A tryptophan on a loop of the target, a DUF2750 domain-containing protein from Bacteroidota, lies against both CDR1 and CDR3 of the starting nanobody. Around it are a second tryptophan, several leucines and a scattering of acidic residues.

Target: MLTSKQIDEILAKTPLKRYKYFMRTAVKEEQIWSLSNDEGWLLLDLASNQDKSAFAVFPHEEFAEIFHRQVGYEGFSAVPLDLYEFIEWLDGLEAEHIEVAVFPTPDLQSVVVRAAHLKDDFQAEFDKDKDENED

Starting nanobody: QVQLVESGGGLVQAGGSLRLSCAASGFTGGIIDYAWYRQAPGKEREWVAAILRSNGRTKYADSVKGRFTISRDNAKNTVYLQMNSLKPEDTAVYYCYVLSPGEYWGQGTQVTVSA

This is the structural model for those sequences.
């Protein structure tokens, strides 16, 4: 469980630093968080002028809860997803042309990537983690 | 248990119209989008159209833009494909697809467009 100080420090990171934080945390916890309601999963239109939508993901429950409450997405709740199931699911997101908004903050700032790119980045993070642990 | 039930396929003359339906049931998690794919004999399955469940945003393959319209009824968990100005090249098995944690496919419905 994160303290208020930890939450504030993490939220103050730049989008790129939050991306890296999300990647490390997801691999460490083997879990990610997103938001759903009775209508389905939250999709964001970030910095796009047309048909781009992004699936929002967060490293911890607290950040998903903060996001939907402060932006005003009524009826949503944080839902955990197993990391390895999520990674397999990225193929479907890519096929459906749905991008991923990684660790957005309430001011709607986020790194947004193609699902296939995120899958590659997870592979790189696994390789880095493996190298550090094999010695 | 997840079920996708397609209907509305058939034989139609070129220039005609058909409306496909797919009723989705048994999903315990939220749905991200509905889509239609099609596969002509001897060809790879191709993406045709999609609609996001939450906001209703639609996307279409270039080959069907302006002729096909995807829509959904969230209360019924049902997606539709209105196909107008049909061409012989549209002949295929059409598959309903649901993206929800996981990928789910219908059995397919045959659409045949005669010259």
């Amino acid at each position: 469980m994160l303290t208020s100080k930890q939450i504030d420090e993490i939220l103050a990171k730049t989008p790129l630093k939050r991306y890296k934080y999300f990647m490390r945390t997801a691999v460490k916890e083997e879990q990610i968080w997103s938001l759903s309601n009775d209508e389905g999963w939250l999709l964001l239109d970030l910095a796009s002028n047309q048909d781009k939508s992004a699936f929002a993901v967060f490293p911890h429950e607290e950040f998903a809860e903060i996001f939907h409450r402060q932006v005003g997405y009524e009826g949503f709740s944080a839902v955990p997803l197993d990391l390895y199931e999520f990674i397999e699911w990225l193929d479907g997101l890519e096929a459906e042309h749905i991008e991923v908004a990684v660790f957005p903050t309430p001011d709607l700032q986020s790194v947004v990537v193609r699902a296939a790119h995120l899958k590659d980045d997870f592979q790189a993070e696994f390789d880095k983690d493996k190298d550090e642990n094999e010695d | 248990q997840v079920q996708l039930v397609e209907s509305g396929g058939g034989l139609v003359q070129a220039g005609g119209s058909l409306r496909l339906s797919c009723a989705a049931s048994g999903f315990t998690g939220g749905i991200i989008d509905y889509a239609w794919y099609r596969q002509a004999p001897g060809k790879e399955r191709e993406w045709v159209a999609a609609i996001l469940r939450s906001n209703g945003r639609t996307k279409y393959a270039d080959s069907v833009k302006g002729r096909f319209t995807i829509s959904r009824d969230n209360a019924k968990n049902t997606v539709y494909l209105q196909m107008n100005s049909l061409k012989p090249e549209d002949t295929a098995v059409y598959y309903c697809y649901v993206l929800s944690p996981g990928e789910y496919w219908g059995q397919g419905t045959q659409v045949t467009v005669s010259a």

All structures here, and every judgment of whether binding rises, falls or holds, come from computation rather than measurement. Residues are numbered sequentially along each chain, not by an antibody scheme. Substitutions are always in the binder, and each trial is compared with the working design, the best so far.

## Trial 1: G29N+D33F+Y97M

G29N+D33F+Y97M on the binder: predicted binding far down. Beforehand, binder Gly29 grazes target Trp41, while binder Asp33 and Tyr97 rest against target Glu96, the aspartate despite their like charges. The variant cannot be placed reliably on the target, so its contacts offer no explanation and no single substitution can be blamed. The starting sequence remains the working design.

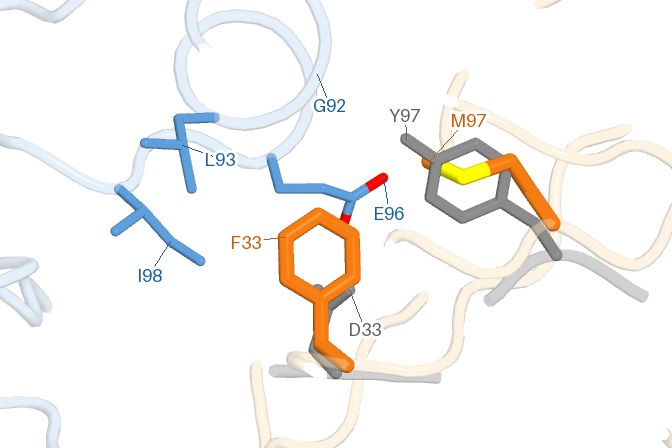
D33F and Y97M near target Gly92, Leu93, Glu96 and Ile98, with old side chains in gray, new ones in orange and target residues in blue. The close-ups each come from a single predicted structure, whose polar contacts are dashed; the description keeps to bonds found in a majority of the models.

## Trial 2: R53V+R57K+P101R

With R53V+R57K+P101R installed, the nanobody is predicted to be a far superior binder. In CDR2, Val53 still touches target Glu39 but lacks the arginine's hydrogen bond to its backbone. Lys57 preserves the salt bridge to target Asp45 while dropping contacts with Gln50 and Asp51. In CDR3, Arg101 gives up the proline's contact with target Trp41, stays against Trp89 and forms a salt bridge with Glu85.

Elsewhere, binder Ile31 gains a backbone-to-backbone hydrogen bond with target Trp41, binder Ile32 reaches target Leu93, and binder Trp47 hydrogen bonds to target Glu96. Better overall seating may explain the gain, but this trial cannot apportion credit. All three substitutions enter the working design.

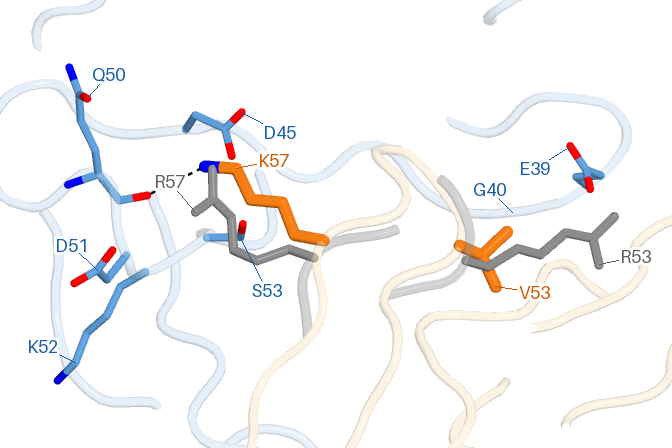
R57K and R53V with target Glu39, Gly40, Asp45 and Gln50 through Ser53.

## Trial 3: I31A

On this prediction, I31A would make binding much weaker. Ile31 in CDR1 pairs its backbone with those of target Glu39 and Trp41, and alanine retains only the Glu39 bond. The branched side chain may hold the loop in a shape that suits this pairing. Ile31 stays.

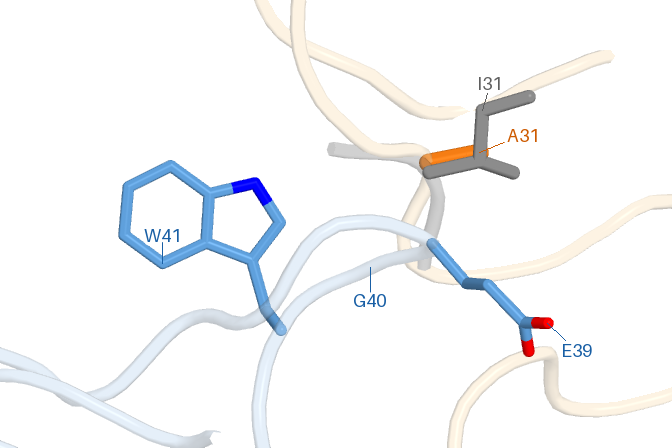
I31A beside target Glu39, Gly40 and Trp41.

## Trial 4: L99Y

Incorporating L99Y is expected to reduce affinity sharply. Leu99 in CDR3 sits against Gly92 and Leu93 on a target helix, where the glycine leaves room for a close approach. Tyrosine yields no dependable model of the complex; its longer, hydroxyl-tipped ring may not fit there. Leu99 is retained.

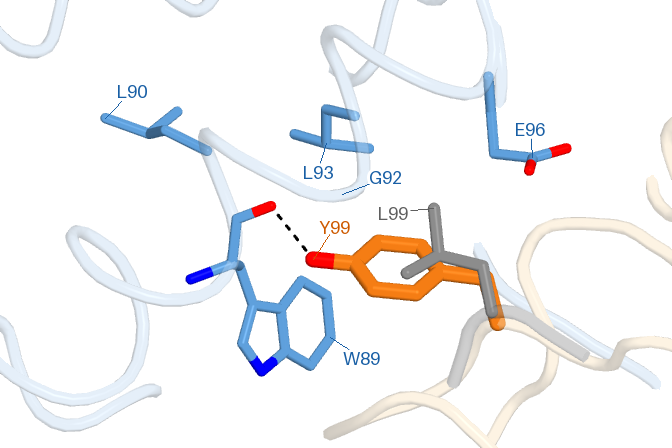
L99Y with target Trp89, Leu90, Gly92, Leu93 and Glu96.

## Trial 5: R101G

R101G vs. the working design: about equivalent in predicted binding. Glycine loses the salt bridge to target Glu85 and keeps only faint contact with Trp89. That bridge apparently adds little, perhaps because water competes for both charges. With nothing gained, Arg101 stays.

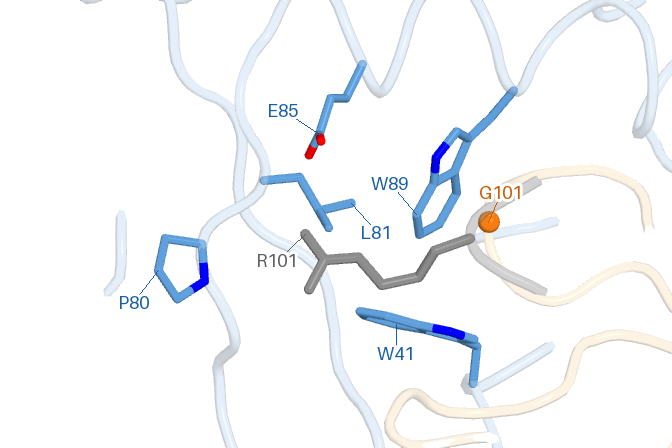
R101G near target Trp41, Pro80, Leu81, Glu85 and Trp89.

## Trial 6: L52G

The computed verdict on L52G is improved binding. Leu52 in CDR2 lies against target Leu43 and Ile98, whereas glycine only brushes Leu43. Its neighbors make up the difference: binder Ser54 gains a hydrogen bond to the backbone of target Trp41, binder Asn55 meets target Leu43, and binder Lys57 meets target Asp51. Less bulk or more backbone freedom probably lets the loop settle closer. L52G joins the working design.

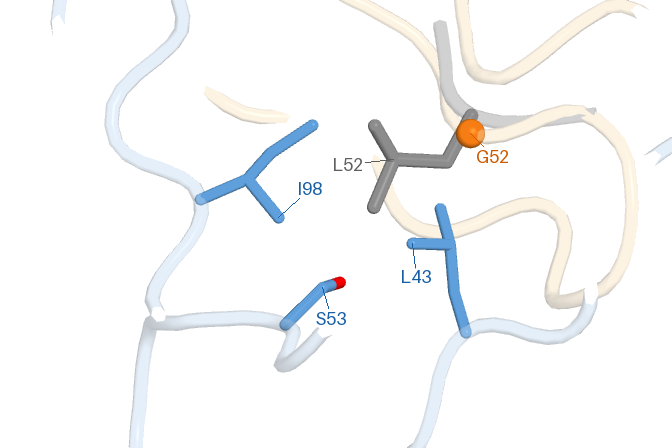
L52G with target Leu43, Ser53 and Ile98.

## Trial 7: G30N

G30N on the binder: predicted binding down. Gly30 in CDR1 hydrogen bonds through its backbone to target Trp41. Asparagine keeps that bond, adds another to target Ser36, and rests against Gly40 and Trp41. These additions do not explain the decline, though the loop may need a conformation that glycine adopts most easily. Gly30 remains.

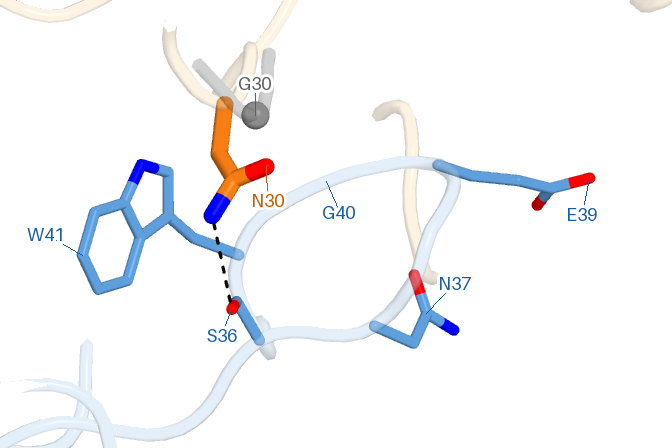
G30N beside target Ser36, Asn37, Glu39, Gly40 and Trp41.

## Trial 8: S54Y

With S54Y installed, the model gives a far inferior binder. Ser54 in CDR2 hydrogen bonds to the backbone of target Trp41 and Leu43, and tyrosine trades these bonds for contact with Leu42 and Phe76. Binder Leu99 and Ser100 pick up contacts with target Trp89, but binder Ile32 loses target Leu93. The ring seems to displace a well-placed hydroxyl and shift the interface. The substitution is dropped.

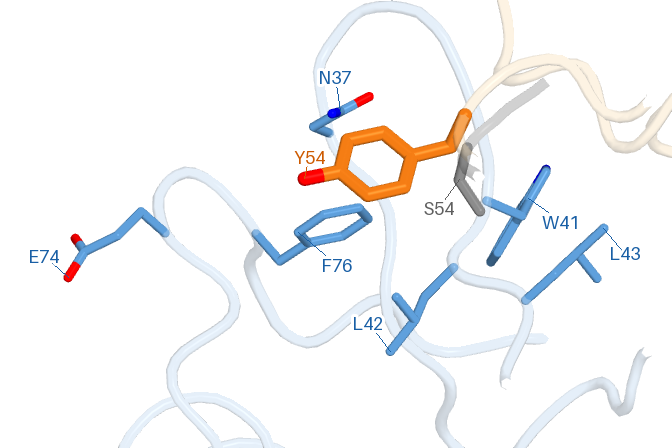
S54Y with target Asn37, Trp41, Leu42, Leu43, Glu74 and Phe76.

## Trial 9: A35Y

On this prediction, A35Y would leave binding far weaker. Binder Ala35 makes only slight contact with target Glu96, and the tyrosine variant has no trustworthy bound arrangement. Crowding is a plausible cause, since binder Asp33, Tyr37 and Tyr97 already gather around that glutamate. Ala35 is kept.

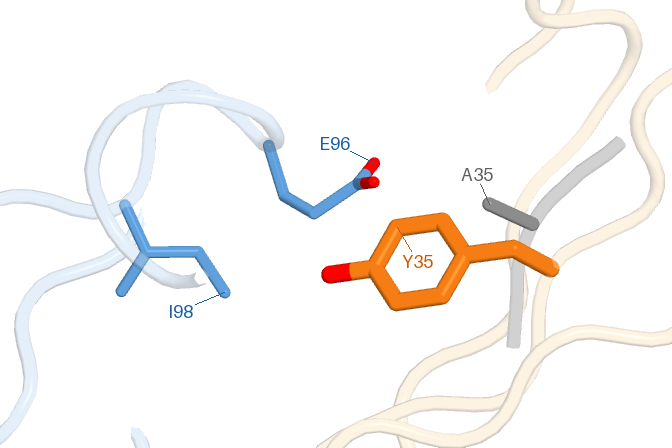
A35Y near target Glu96 and Ile98.

## Trial 10: N55K

Incorporating N55K is predicted to cut affinity steeply. Asn55 in CDR2 lies against target Leu43 and hydrogen bonds to target Asp45 and Ser53. Lysine instead touches and hydrogen bonds to target Tyr73, forming no salt bridge with Asp45, and binder Ile32 loses target Phe55. The short amide appears to fit a space that the longer chain overshoots. Asn55 stays.

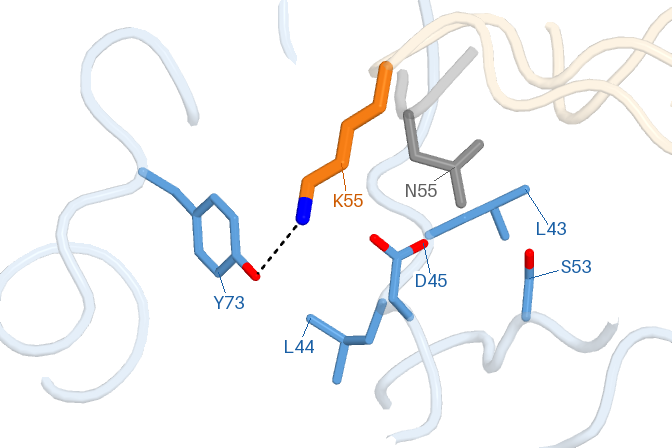
N55K with target Leu43, Leu44, Asp45, Ser53 and Tyr73.

## Trial 11: I32Y

I32Y vs. the working design: much weaker, as computed. Ile32 in CDR1 nestles in a hydrophobic cluster of target Trp41, Leu43, Phe55, Trp89 and Leu93. With tyrosine, the binder's placement becomes uncertain. The pocket probably suits a compact aliphatic group and cannot accommodate a large ring with a polar tip. Ile32 is retained.

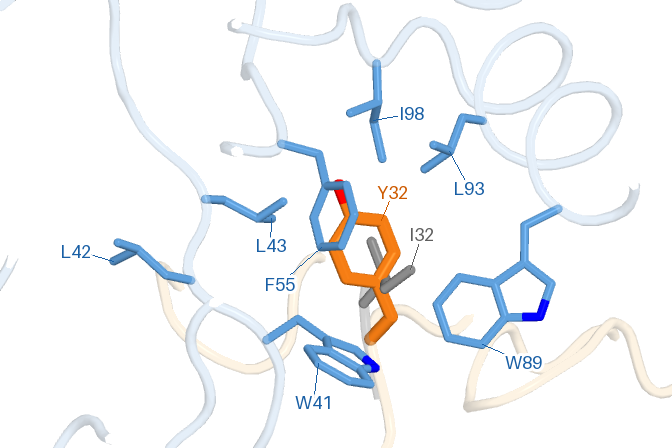
I32Y among target Trp41, Leu42, Leu43, Phe55, Trp89, Leu93 and Ile98.

## Trial 12: R101P

The predicted verdict on R101P is essentially unchanged binding. Restoring the original proline removes the salt bridge to target Glu85, keeps contact with Trp89 and recovers it with Trp41. Arginine, glycine and proline all fare about alike here, suggesting that the gain in trial 2 owes more to one or both CDR2 substitutions. The working design keeps Arg101.

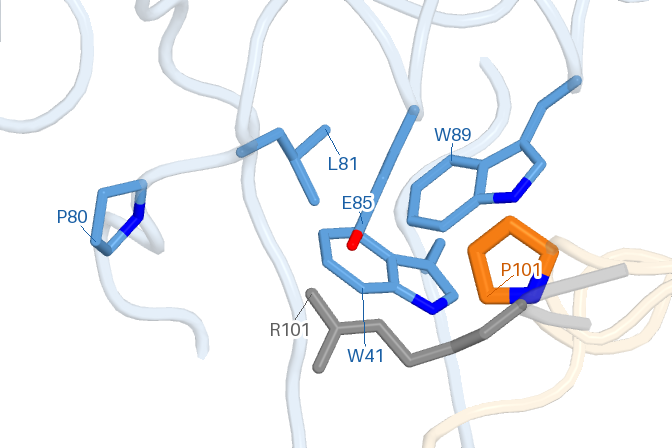
R101P near target Trp41, Pro80, Leu81, Glu85 and Trp89.

## Trial 13: K59Q

K59Q on the binder: predicted binding up. By this stage, Lys59 in CDR2 only skims target Asp51 and His97. Glutamine forms a hydrogen bond to the backbone of target Glu96. A neutral amide with a definite partner plausibly contributes more than a loosely held charge, even on an acidic surface. K59Q is carried forward.

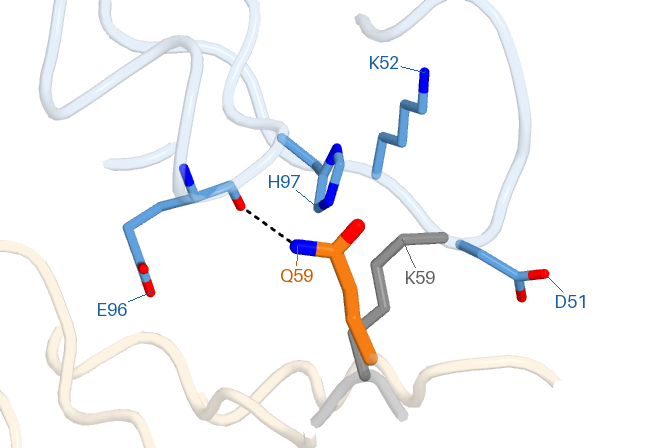
K59Q with target Asp51, Lys52, Glu96 and His97.

## Trial 14: Y97R

With Y97R installed, the design is expected to bind far less well. Tyr97 in CDR3 leans on target Glu96. Arginine keeps that contact and adds a salt bridge, and binder Trp47 gains a hydrogen bond to the same glutamate, while binder Asp33 loses target Ile98. These changes hardly account for so large a drop; the ring may help support the binder's own surface. Tyr97 remains.

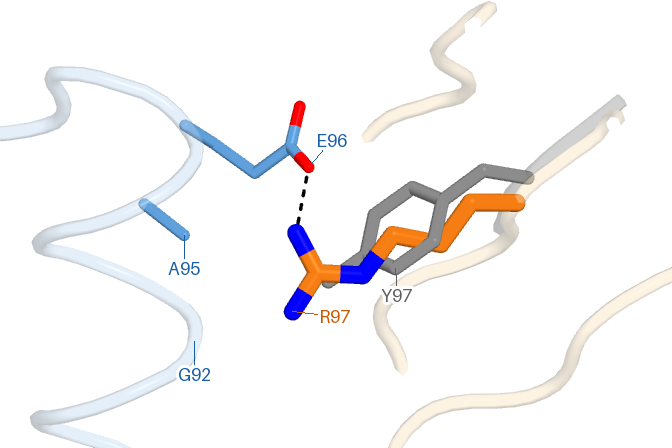
Y97R beside target Gly92, Ala95 and Glu96.

## Trial 15: G30W

On this prediction, G30W would weaken binding greatly. Tryptophan keeps the glycine's backbone bond to target Trp41, lies against that residue and Ser36, and hydrogen bonds to the serine. Binder Tyr37 gains contact with target Glu96, but binder Ile31 loses its backbone pairing with target Glu39. Taken with G30N, this suggests that a side chain here strains CDR1, a bulky one more so. Gly30 stays.

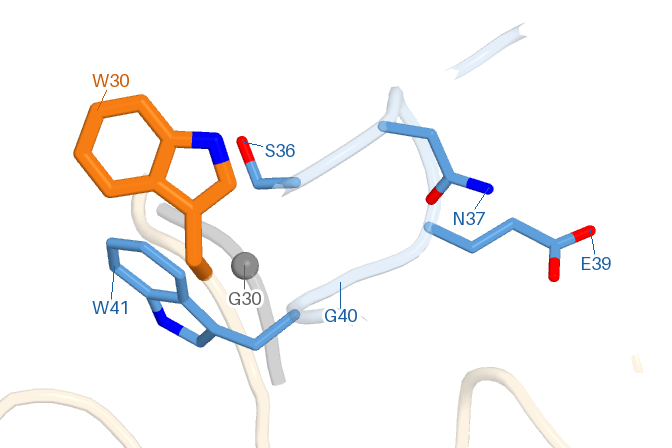
G30W with target Ser36, Asn37, Glu39, Gly40 and Trp41.

## Trial 16: S54L

Incorporating S54L is predicted to lower affinity substantially. Leucine touches target Asn37, Glu39, Gly40, Trp41 and Phe76 but cannot make the serine's hydrogen bonds to the target backbone. Binder Asn55 gains a bond to target Asp45, and binder Asp33 loses target Ile98. As with tyrosine, added surface contact seems a poor exchange for the small hydroxyl. Ser54 is kept.

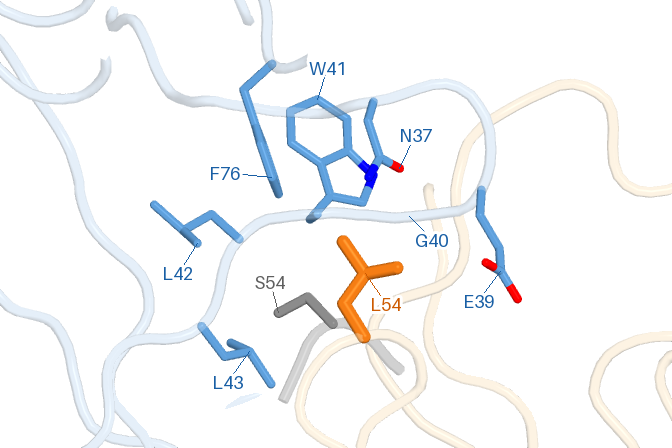
S54L among target Asn37, Glu39 through Leu43, and Phe76.

## What this target wants

The best design overall carries L52G+R53V+R57K+K59Q+P101R. It is predicted to bind far better than the start, and its interface is modelled with confidence.

Final nanobody: QVQLVESGGGLVQAGGSLRLSCAASGFTGGIIDYAWYRQAPGKEREWVAAIGVSNGKTQYADSVKGRFTISRDNAKNTVYLQMNSLKPEDTAVYYCYVLSRGEYWGQGTQVTVSA

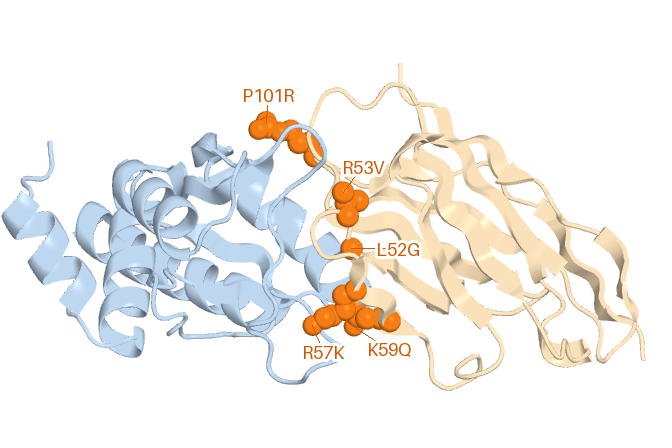
The whole final complex, with the target in pale blue, the binder in pale orange and side chains that differ from the start as orange spheres.

The predictions favor a binder that fills the hydrophobic cluster around target Trp41 and Trp89 with compact aliphatic side chains and hydrogen bonds to the nearby backbone. In CDR1, that means Gly30, Ile31 for backbone pairing with target Glu39 and Trp41, and Ile32 in the pocket. In CDR3, it means Leu99 against the target helix and the aromatic Tyr97 beside target Glu96, while position 101 tolerates quite different residues.

In CDR2, they favor glycine at 52, the small polar Ser54 and Asn55 along the target loop, and Gln59 reaching the backbone of target Glu96. Binder Val53 and Lys57, the latter paired with target Asp45, are supported only as part of a combined change.

They disfavor added bulk at binder positions 30, 32, 35, 54 and 99, and trimming Ile31 to alanine. Positive charge is no general remedy for this acidic site either: Lys55 and Arg97 both sharply lower predicted binding, and the Arg101 salt bridge appears dispensable.